# A nanobody against a gp53-like tail fiber domain

The nanobody covered a patch of strands and connecting loops on the C-terminal domain of a putative gp53-like tail fiber protein from Enterobacteriaceae.

Target sequence: MKIPLSEAGKQKILILQWGTVSNSGAGTVGEATYPIAFPSGILSGLLTGADTINGGFTASFGPRSTIGFSAVFRDVSNAPYPHIPTRLQTACYIMLGY

Starting nanobody: QVQLQESGGGLVQPGGSLRLSCAASGSTFIISFMGWYRQVPGKERELVATIGFLGSTYFADSARGRFTISRGNAKNTVYLQMNNLKPEDTAVYYCWSLENGIRPTETWGQGTQVTVSS

Predicted structure:
């Protein structure tokens, strides 16, 4: 979805994109790429866990760029520290940028 | 639909090296992760190593320090360099991929045998 903006006498397009991000089958590290690259930058985003039926996990944004982002997953249902996921975990995201 | 084609398995002596290769075809989206699992008969598949499109890597403890993983994004290829191989590395190695989109889709290769013995 694209919404016009104005910046320094030029119209800018606000872009809203969404999808999923997963860890790499296990472990804390996930990454995703957007359906299209943002031309200029990232404004804001939301990330939440999906498909949990066996307790919870957290997913948090790591660094975000105009082509994609990283995420950190922790398995809170496996109470022992350090809460490293032992299986595939998936989160949903919404990303706003221009 | 993603299809994975593996190569590079075989028989090697302890301390030797092998390089596994896998090419993905038929994807309509960027493949978020590619990597390798392995399975010994009678046991569950276990993750060995993965690499993301943006360069993140993950290694199981048994592989860390001995194996390296690399990826060619233009051709959707992944390589596992296995050094200092030990008899306990003997298994069927499966290429694995995760395609991003509205929901994640996993794809598995047919497997290639790696045997480490004298």
């Amino acid at each position: 979805m694209k919404i016009p903006l104005s910046e320094a006498g030029k119209q800018k397009i606000l872009i809203l994109q969404w999808g999923t991000v997963s860890n790499s089958g296990a472990g804390t590290v996930g990454e995703a790429t957007y359906p299209i690259a943002f031309p200029s930058g990232i404004l804001s985003g939301l990330l939440t866990g999906a498909d949990t039926i066996n307790g919870g996990f957290t997913a948090s944004f790591g660094p975000r760029s105009t082509i994609g982002f990283s995420a950190v997953f922790r398995d809170v249902s496996n109470a022992p520290y350090p809460h490293i996921p032992t299986r595939l975990q998936t989160a949903c995201y919404i990303m706003l940028g221009y | 639909q993603v299809q994975l084609q593996e190569s590079g398995g075989g028989l090697v002596q302890p301390g030797g090296s092998l390089r596994l290769s896998c090419a993905a075809s038929g994807s309509t989206f960027i493949i978020s992760f590619m990597g390798w699992y392995r399975q010994v008969p009678g046991k569950e598949r276990e993750l060995v190593a993965t690499i993301g499109f943006l360069g993140s890597t993950y290694f199981a403890d048994s592989a860390r320090g001995r194996f390296t993983i690399s990826r060619g994004n233009a051709k959707n290829t992944v390589y596992l360099q296995m050094n200092n191989l030990k008899p306990e590395d003997t298994a069927v190695y499966y290429c694995w991929s995760l395609e991003n989109g509205i929901r994640p889709t996993e794809t598995w290769g047919q497997g290639t045998q790696v045997t480490v013995s004298s």

Numbering runs sequentially along each chain, without an antibody scheme. Nothing was measured in the lab: every structure and outcome came from computational prediction. All changes were made to the binder, each time starting from the running best.

## The Asn23–Gly27 loop and its surroundings

The first design combined F33Y and Y58A. In CDR1, Phe33 had packed against target Asn23, Ser24, Gly30 and Glu31; in CDR2, Tyr58 had rested on target Ala26 and Gly27. Engineered into the starting nanobody, the pair greatly loosened predicted binding. No reliable complex emerged, perhaps because the added hydroxyl fitted badly or alanine left the loop uncovered.

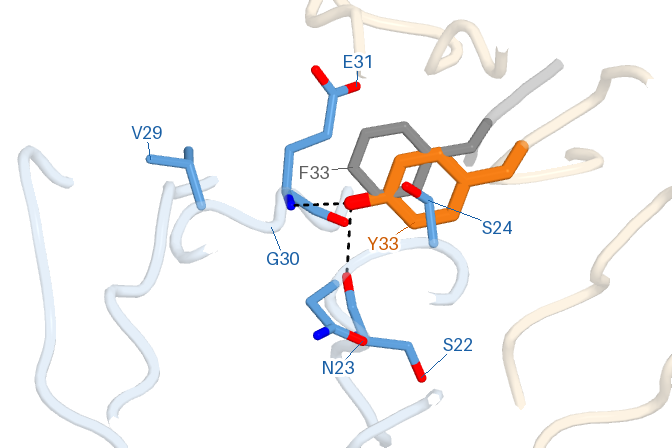
F33Y near target Ser22–Ser24 and Val29–Glu31, with the old side chain gray, the new one orange and target residues blue. Throughout, dashed lines are the polar contacts of just the one model drawn; the description keeps to bonds found in a majority of the models.

Y58V came with L98F, in CDR3, where leucine had touched target Leu88. Predicted affinity sank far below the running best. The binder's position became uncertain; valine may have been too short to cover the loop, or phenylalanine too bulky.

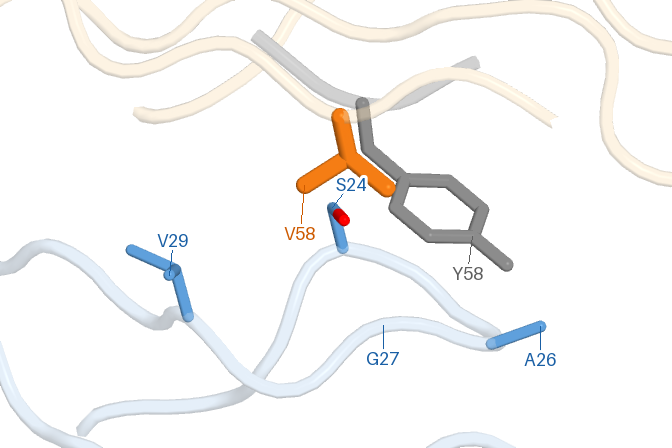
Y58V beside target Ser24, Ala26, Gly27 and Val29.

G52R and L98R replaced a CDR2 glycine grazing target Glu31 and the leucine against target Leu88. The design was expected to bind much worse. It had no dependable pose, plausibly from crowding at 52 or a charge against the hydrophobic Leu88.

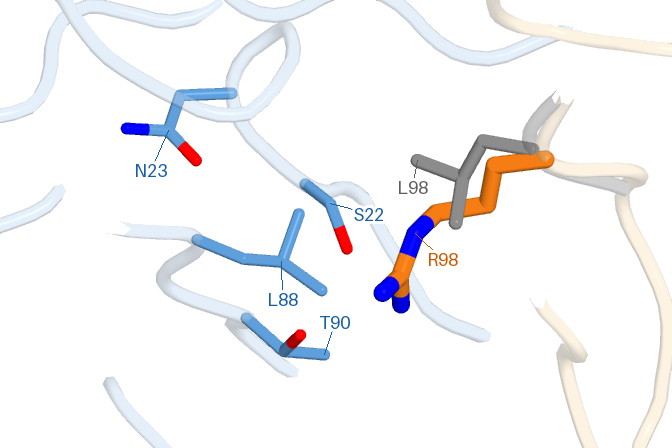
L98R, laid onto the earlier design's pose, near target Ser22, Asn23, Leu88 and Thr90.

G55S and S56F altered CDR2, where Gly55 had brushed target Glu31 and Ser56 had hydrogen-bonded to it through both backbone and side chain. Together they loosened modelled binding. Ser55 stayed peripheral, while Phe56 kept the backbone bond and packed on target Val29 and Glu31. That packing apparently did not make up for the lost hydroxyl.

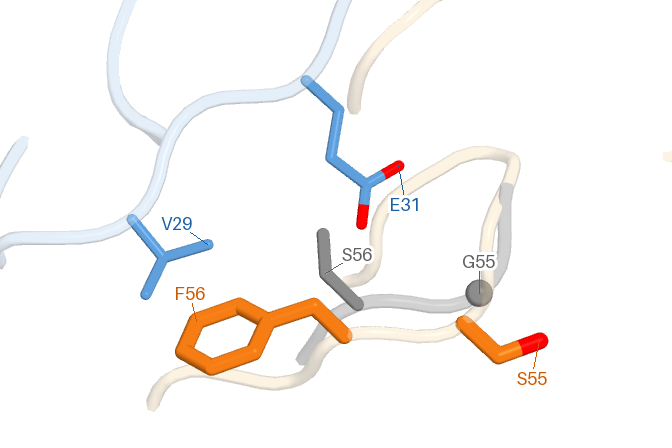
S56F and G55S beside target Val29 and Glu31.

I30Q and F33N changed CDR1's isoleucine against target Thr33 and its ring between target Ser24 and Glu31. Computed affinity fell far below the running best. No convincing arrangement was found, suggesting that polar amides could not replace one or both hydrophobic contacts.

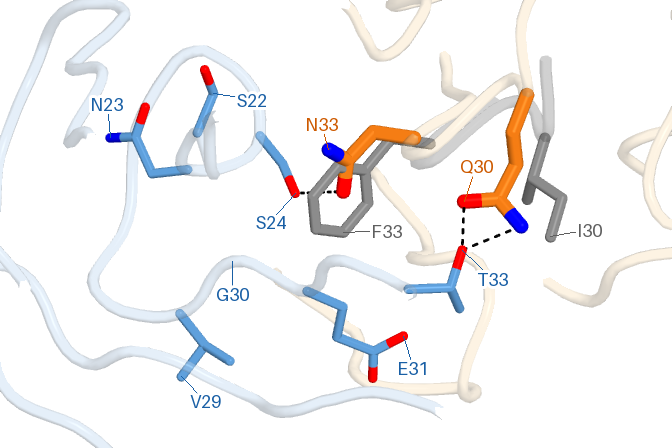
F33N and I30Q near target Ser22–Ser24, Val29–Glu31 and Thr33.

## The Thr20–Ser22 strand and its neighbours

F33W changed that same ring, and P104T replaced a CDR3 proline lying on target Thr20 and Thr90. The nanobody was predicted to bind better, and this design became the running best. Trp33 kept the packing and hydrogen-bonded to the backbone of target Ser22, while Thr104 bonded to target Thr20 and Ser22. Binder Tyr37 and Asn100 also gained bonds, to the target's Ser24 backbone and Thr20 respectively. The indole NH and threonine hydroxyl likely suited this polar strand, though their contributions were not separated.

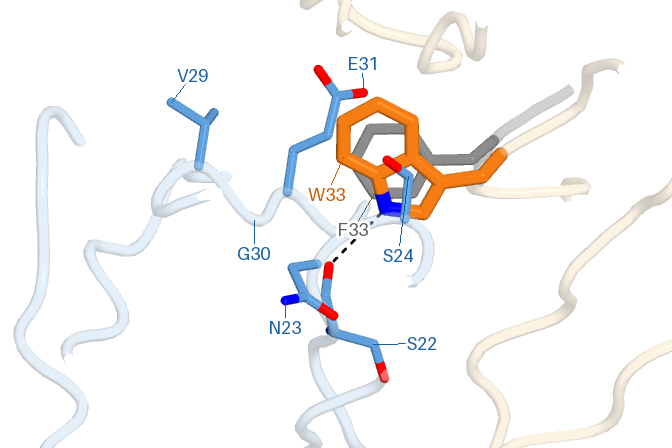
F33W among target Ser22–Ser24 and Val29–Glu31.

I102P and E106Q changed CDR3 residues that had skimmed target Thr20 and packed on target Leu88, respectively. The pair preserved predicted binding and was not carried forward. Both contacts persisted, so neither seemed to need its original side chain.

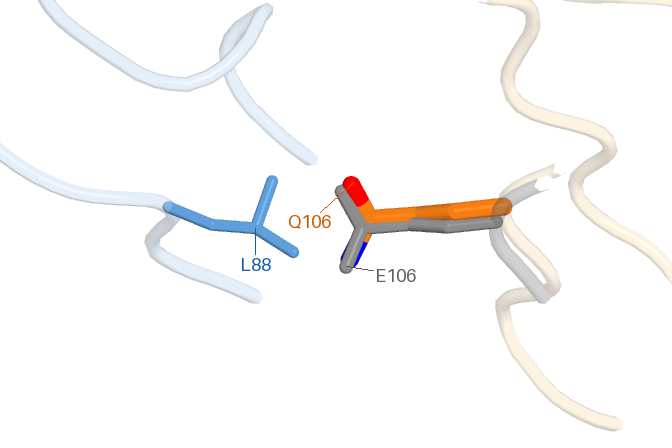
E106Q beside target Leu88.

F53K came with G101T. Phe53 had packed on target Thr33 and bonded through its backbone to target Glu31; Gly101 had paired backbone to backbone with target Thr20. Modelled affinity sank far below the running best. Lys53 kept its contacts, but Thr101 lost the pairing, retaining another backbone bond, and binder Ile30, Leu47 and Asn100 lost packing. A side chain at 101 may have hindered CDR3's close approach.

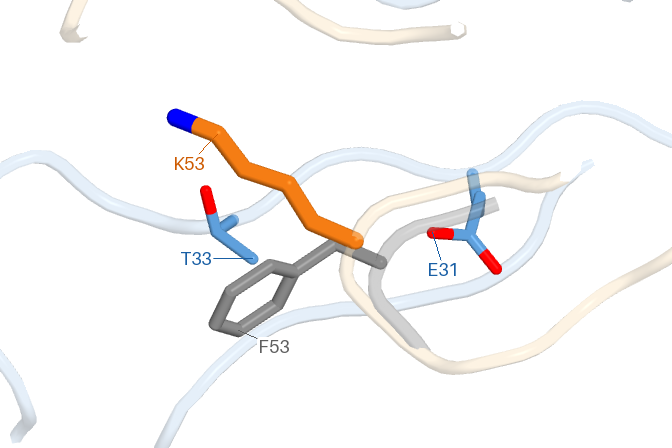
F53K beside target Glu31 and Thr33.

W33Y and I102G replaced the indole bonded to target Ser22 and the isoleucine skimming target Thr20. The design was expected to bind much worse. As with the earlier Tyr33 variant, no reliable pose appeared, which cast suspicion on tyrosine, although glycine could also have made CDR3 too flexible.

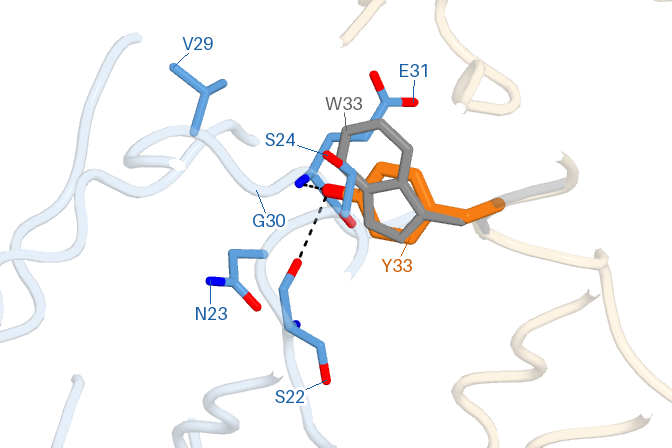
W33Y near target Ser22–Ser24 and Val29–Glu31.

G101E and E106I changed the glycine paired with target Thr20 and the glutamate on target Leu88. They loosened computed binding. Glu101 only grazed target Gly19 and Thr20, and Ile106 hardly reached Leu88. The backbone pairing had again vanished, supporting a preference for glycine.

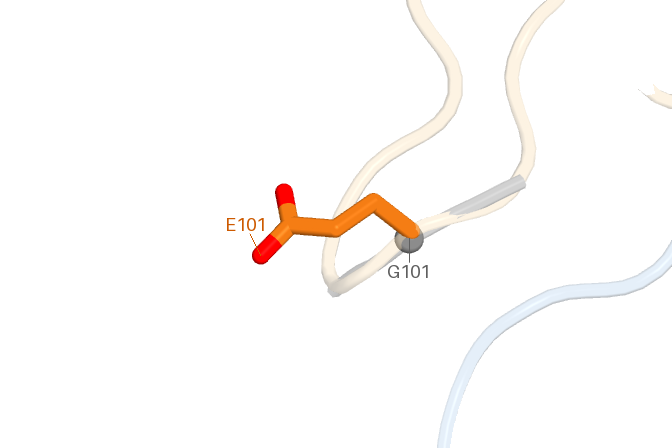
G101E, with no target residue close enough to be drawn.

I30R came with N100H. Ile30 had packed on target Thr33, while Asn100 had bonded to target Thr20 and Ser22 and packed on Thr20 and Val21. Predicted affinity dropped below the running best. Arg30 traded packing for a hydrogen bond to Thr33, and His100 still bonded to Ser22 and the Thr20 backbone. The cost may have come from lost packing on both target threonines.

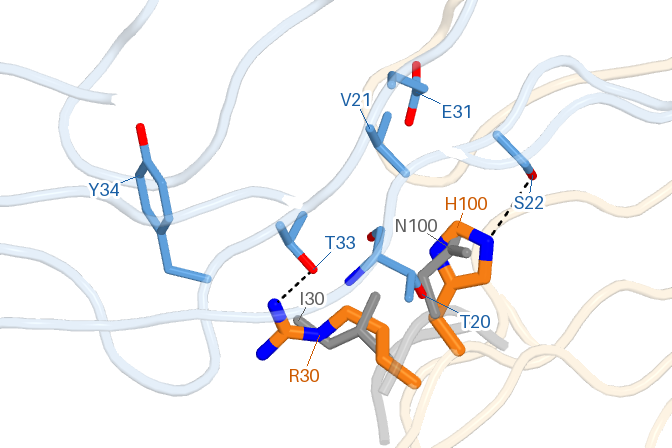
N100H and I30R near target Thr20–Ser22, Glu31 and Thr33.

N100G and R103Y replaced that asparagine and a CDR3 arginine just touching target Thr20. The nanobody was predicted to bind far worse. It could not be placed with confidence; losing the amide's hydrogen bonds was a plausible cause, though Tyr103 may have contributed.

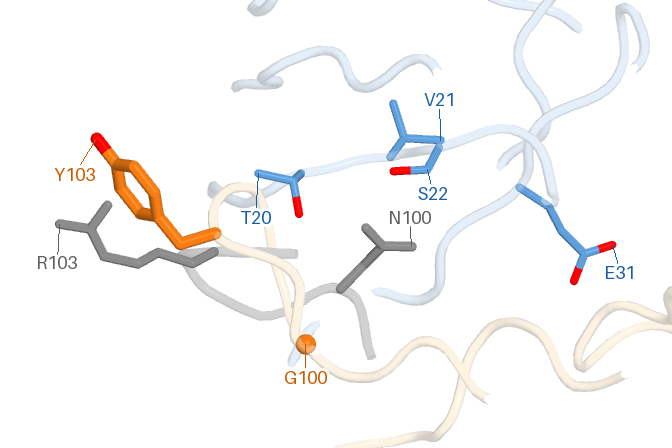
N100G and R103Y, laid onto the earlier design's pose, near target Thr20–Ser22 and Glu31.

## CDR2 around Glu31 and Thr33

F53L and S56D changed the ring on target Thr33 and the serine bonded to target Glu31. The pair loosened modelled binding. Leu53 kept its backbone bond but no longer packed on Thr33, and neither did binder Leu54. Asp56 lost the hydrogen bonds and set a negative charge near Glu31, probably causing repulsion.

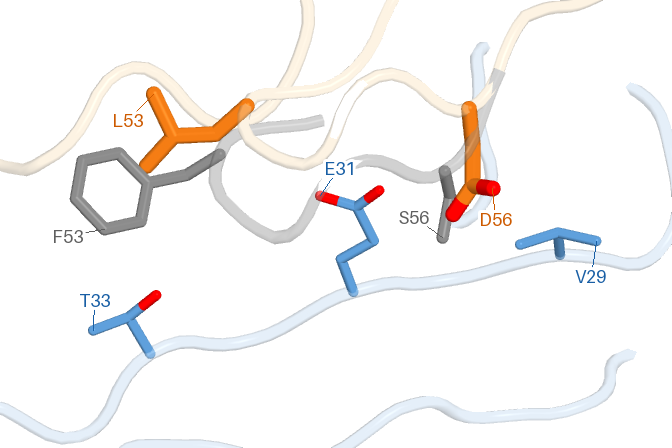
S56D and F53L near target Val29, Glu31 and Thr33.

F53K returned with L54R. Both original residues had made backbone bonds to target Glu31 and packed on target Thr33, with Leu54 also contacting target Glu31, Ile67 and Gly68. Computed affinity sank far below the running best. No trustworthy complex formed, perhaps because charged side chains suited this partly hydrophobic patch poorly.

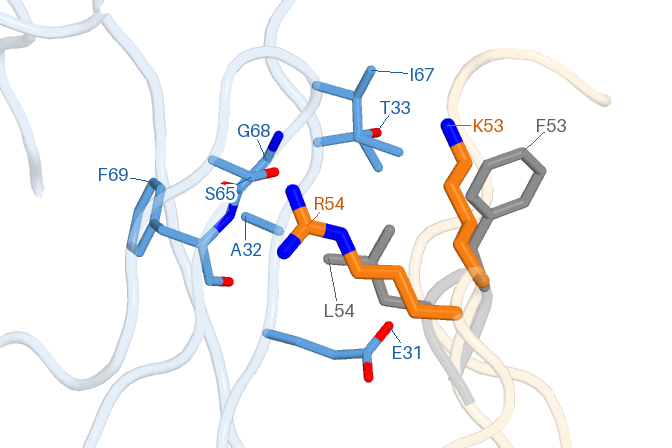
L54R and F53K, laid onto the earlier design's pose, near target Glu31–Thr33 and Ile67–Phe69.

I30H and G52K replaced the isoleucine on target Thr33 and the glycine close to target Glu31. The design was expected to bind much worse. Its pose was uncertain, as with Arg52 earlier, hinting that a long side chain lacked room despite the nearby opposite charge.

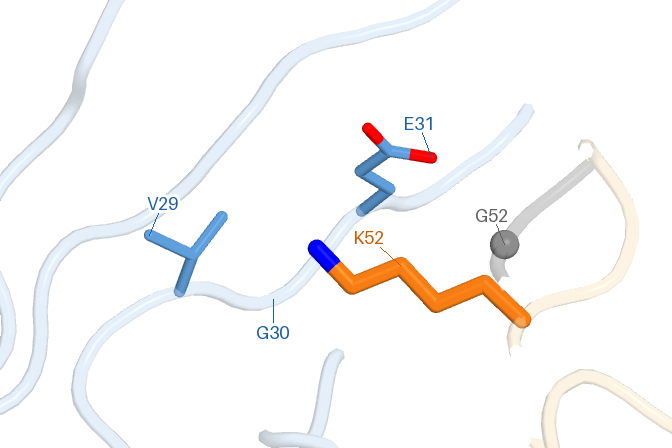
G52K near target Val29, Gly30 and Glu31.

S56R and T104V changed the serine bonded to target Glu31 and the threonine bonded to target Thr20 and Ser22. They loosened predicted binding. Arg56 formed a salt bridge with Glu31, but the backbone bonds to it from binder positions 53 and 56 disappeared. Val104, lacking a hydroxyl, merely packed on target Thr90. The salt bridge seemingly could not offset these losses.

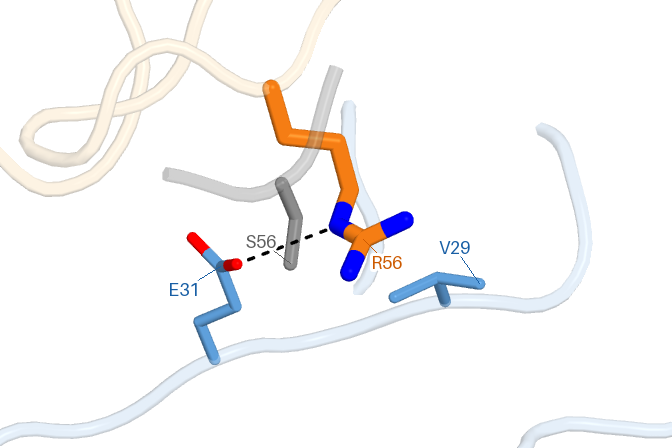
S56R beside target Val29 and Glu31.

G52K was next paired with R103N; the old residues had only brushed target Glu31 and Thr20, respectively. Modelled affinity fell far below the running best. Again no dependable pose emerged, consistent with crowding at 52, though a role for Arg103 could not be excluded.

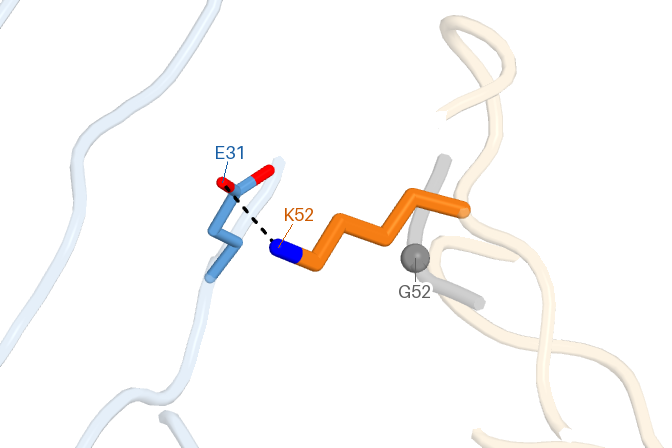
G52K beside target Glu31.

## CDR3 and the flanks of the site

E99R came with E106Q. Glu99 had made no lasting target contact, and Glu106 had packed on target Leu88. The nanobody was predicted to bind better, and this design became the running best. Arg99 also lacked steady contacts, Gln106 only grazed Leu88, and binder Trp33 gained a bond to the backbone of target Asn23. These contacts did not readily explain the gain. E106Q had appeared in a neutral pair earlier, so Arg99 or the combined charge shift may have helped indirectly.

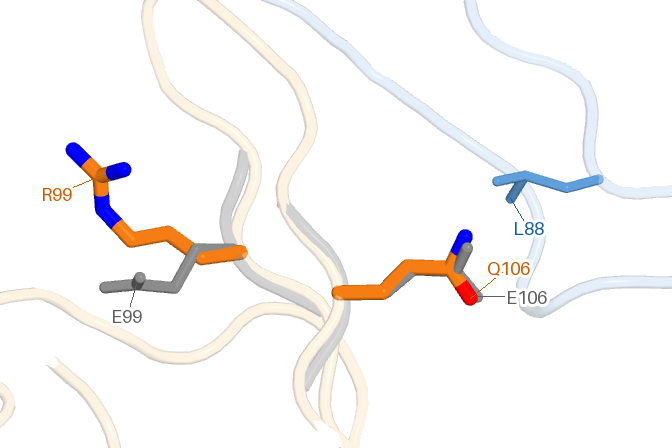
E106Q and E99R, with target Leu88.

Y58Q and N100S replaced the ring on target Ala26 and Gly27 and the amide bonded to target Thr20 and Ser22. The pair loosened computed binding. Both new residues touched the target only lightly, and binder Trp33 lost its bond to target Asn23. The smaller side chains probably could not maintain the original packing and hydrogen bonds.

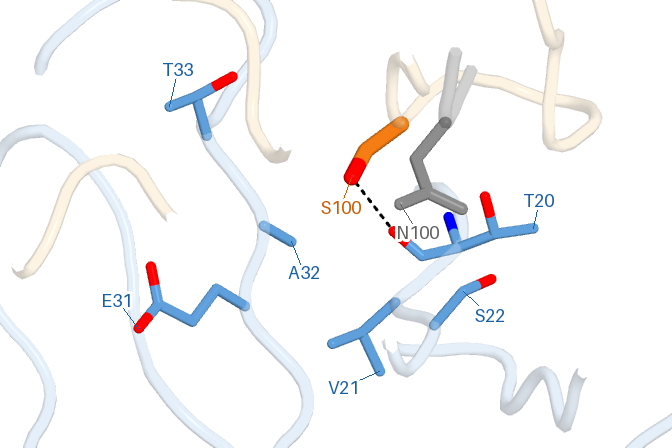
N100S near target Thr20–Ser22 and Glu31–Thr33.

## What the predictions favor

The best design carried F33W, E99R, P104T and E106Q. It was predicted to bind far better than the starting nanobody, with a confidently modelled interface.

Final nanobody: QVQLQESGGGLVQPGGSLRLSCAASGSTFIISWMGWYRQVPGKERELVATIGFLGSTYFADSARGRFTISRGNAKNTVYLQMNNLKPEDTAVYYCWSLRNGIRTTQTWGQGTQVTVSS

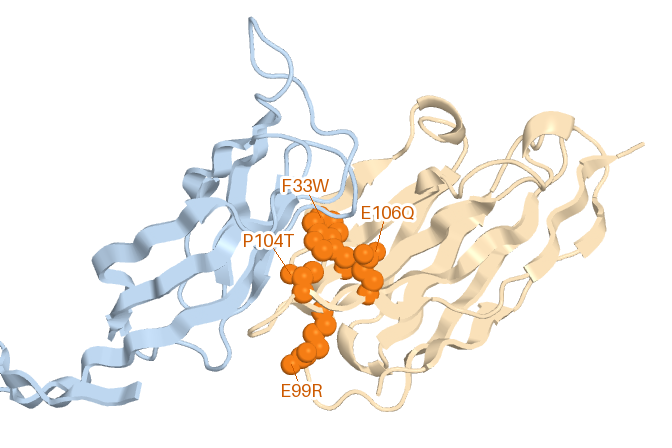
The final complex, with the target pale blue, the binder pale orange and side chains that differ from the start as orange spheres.

Because changes came in pairs, preferences at single positions remained inferences. Along the target's Thr20–Asn23 stretch, the predictions favored hydrogen bonding from binder Trp33, Asn100 and Thr104, with Gly101 allowing backbone pairing. At the target's Ser24–Gly27 loop, they favored keeping binder Tyr58 as an aromatic cover, supported by the unvaried Tyr37, Leu47, Thr50 and Trp96.

Target Glu31 appeared best served by CDR2's backbone and the small hydroxyl of binder Ser56, with glycine kept at 52. Hydrophobic binder residues suited the flanks: Ile30, Phe53 and Leu54 around target Thr33 and Ile67, and Leu98 on target Leu88. A less acidic CDR3 was also favored, for unclear reasons.

The predictions argued against tyrosine or asparagine at binder position 33, long side chains at 52, bulk or charge at 56, charge on the hydrophobic flanks, and replacing Tyr58, Asn100 or Gly101.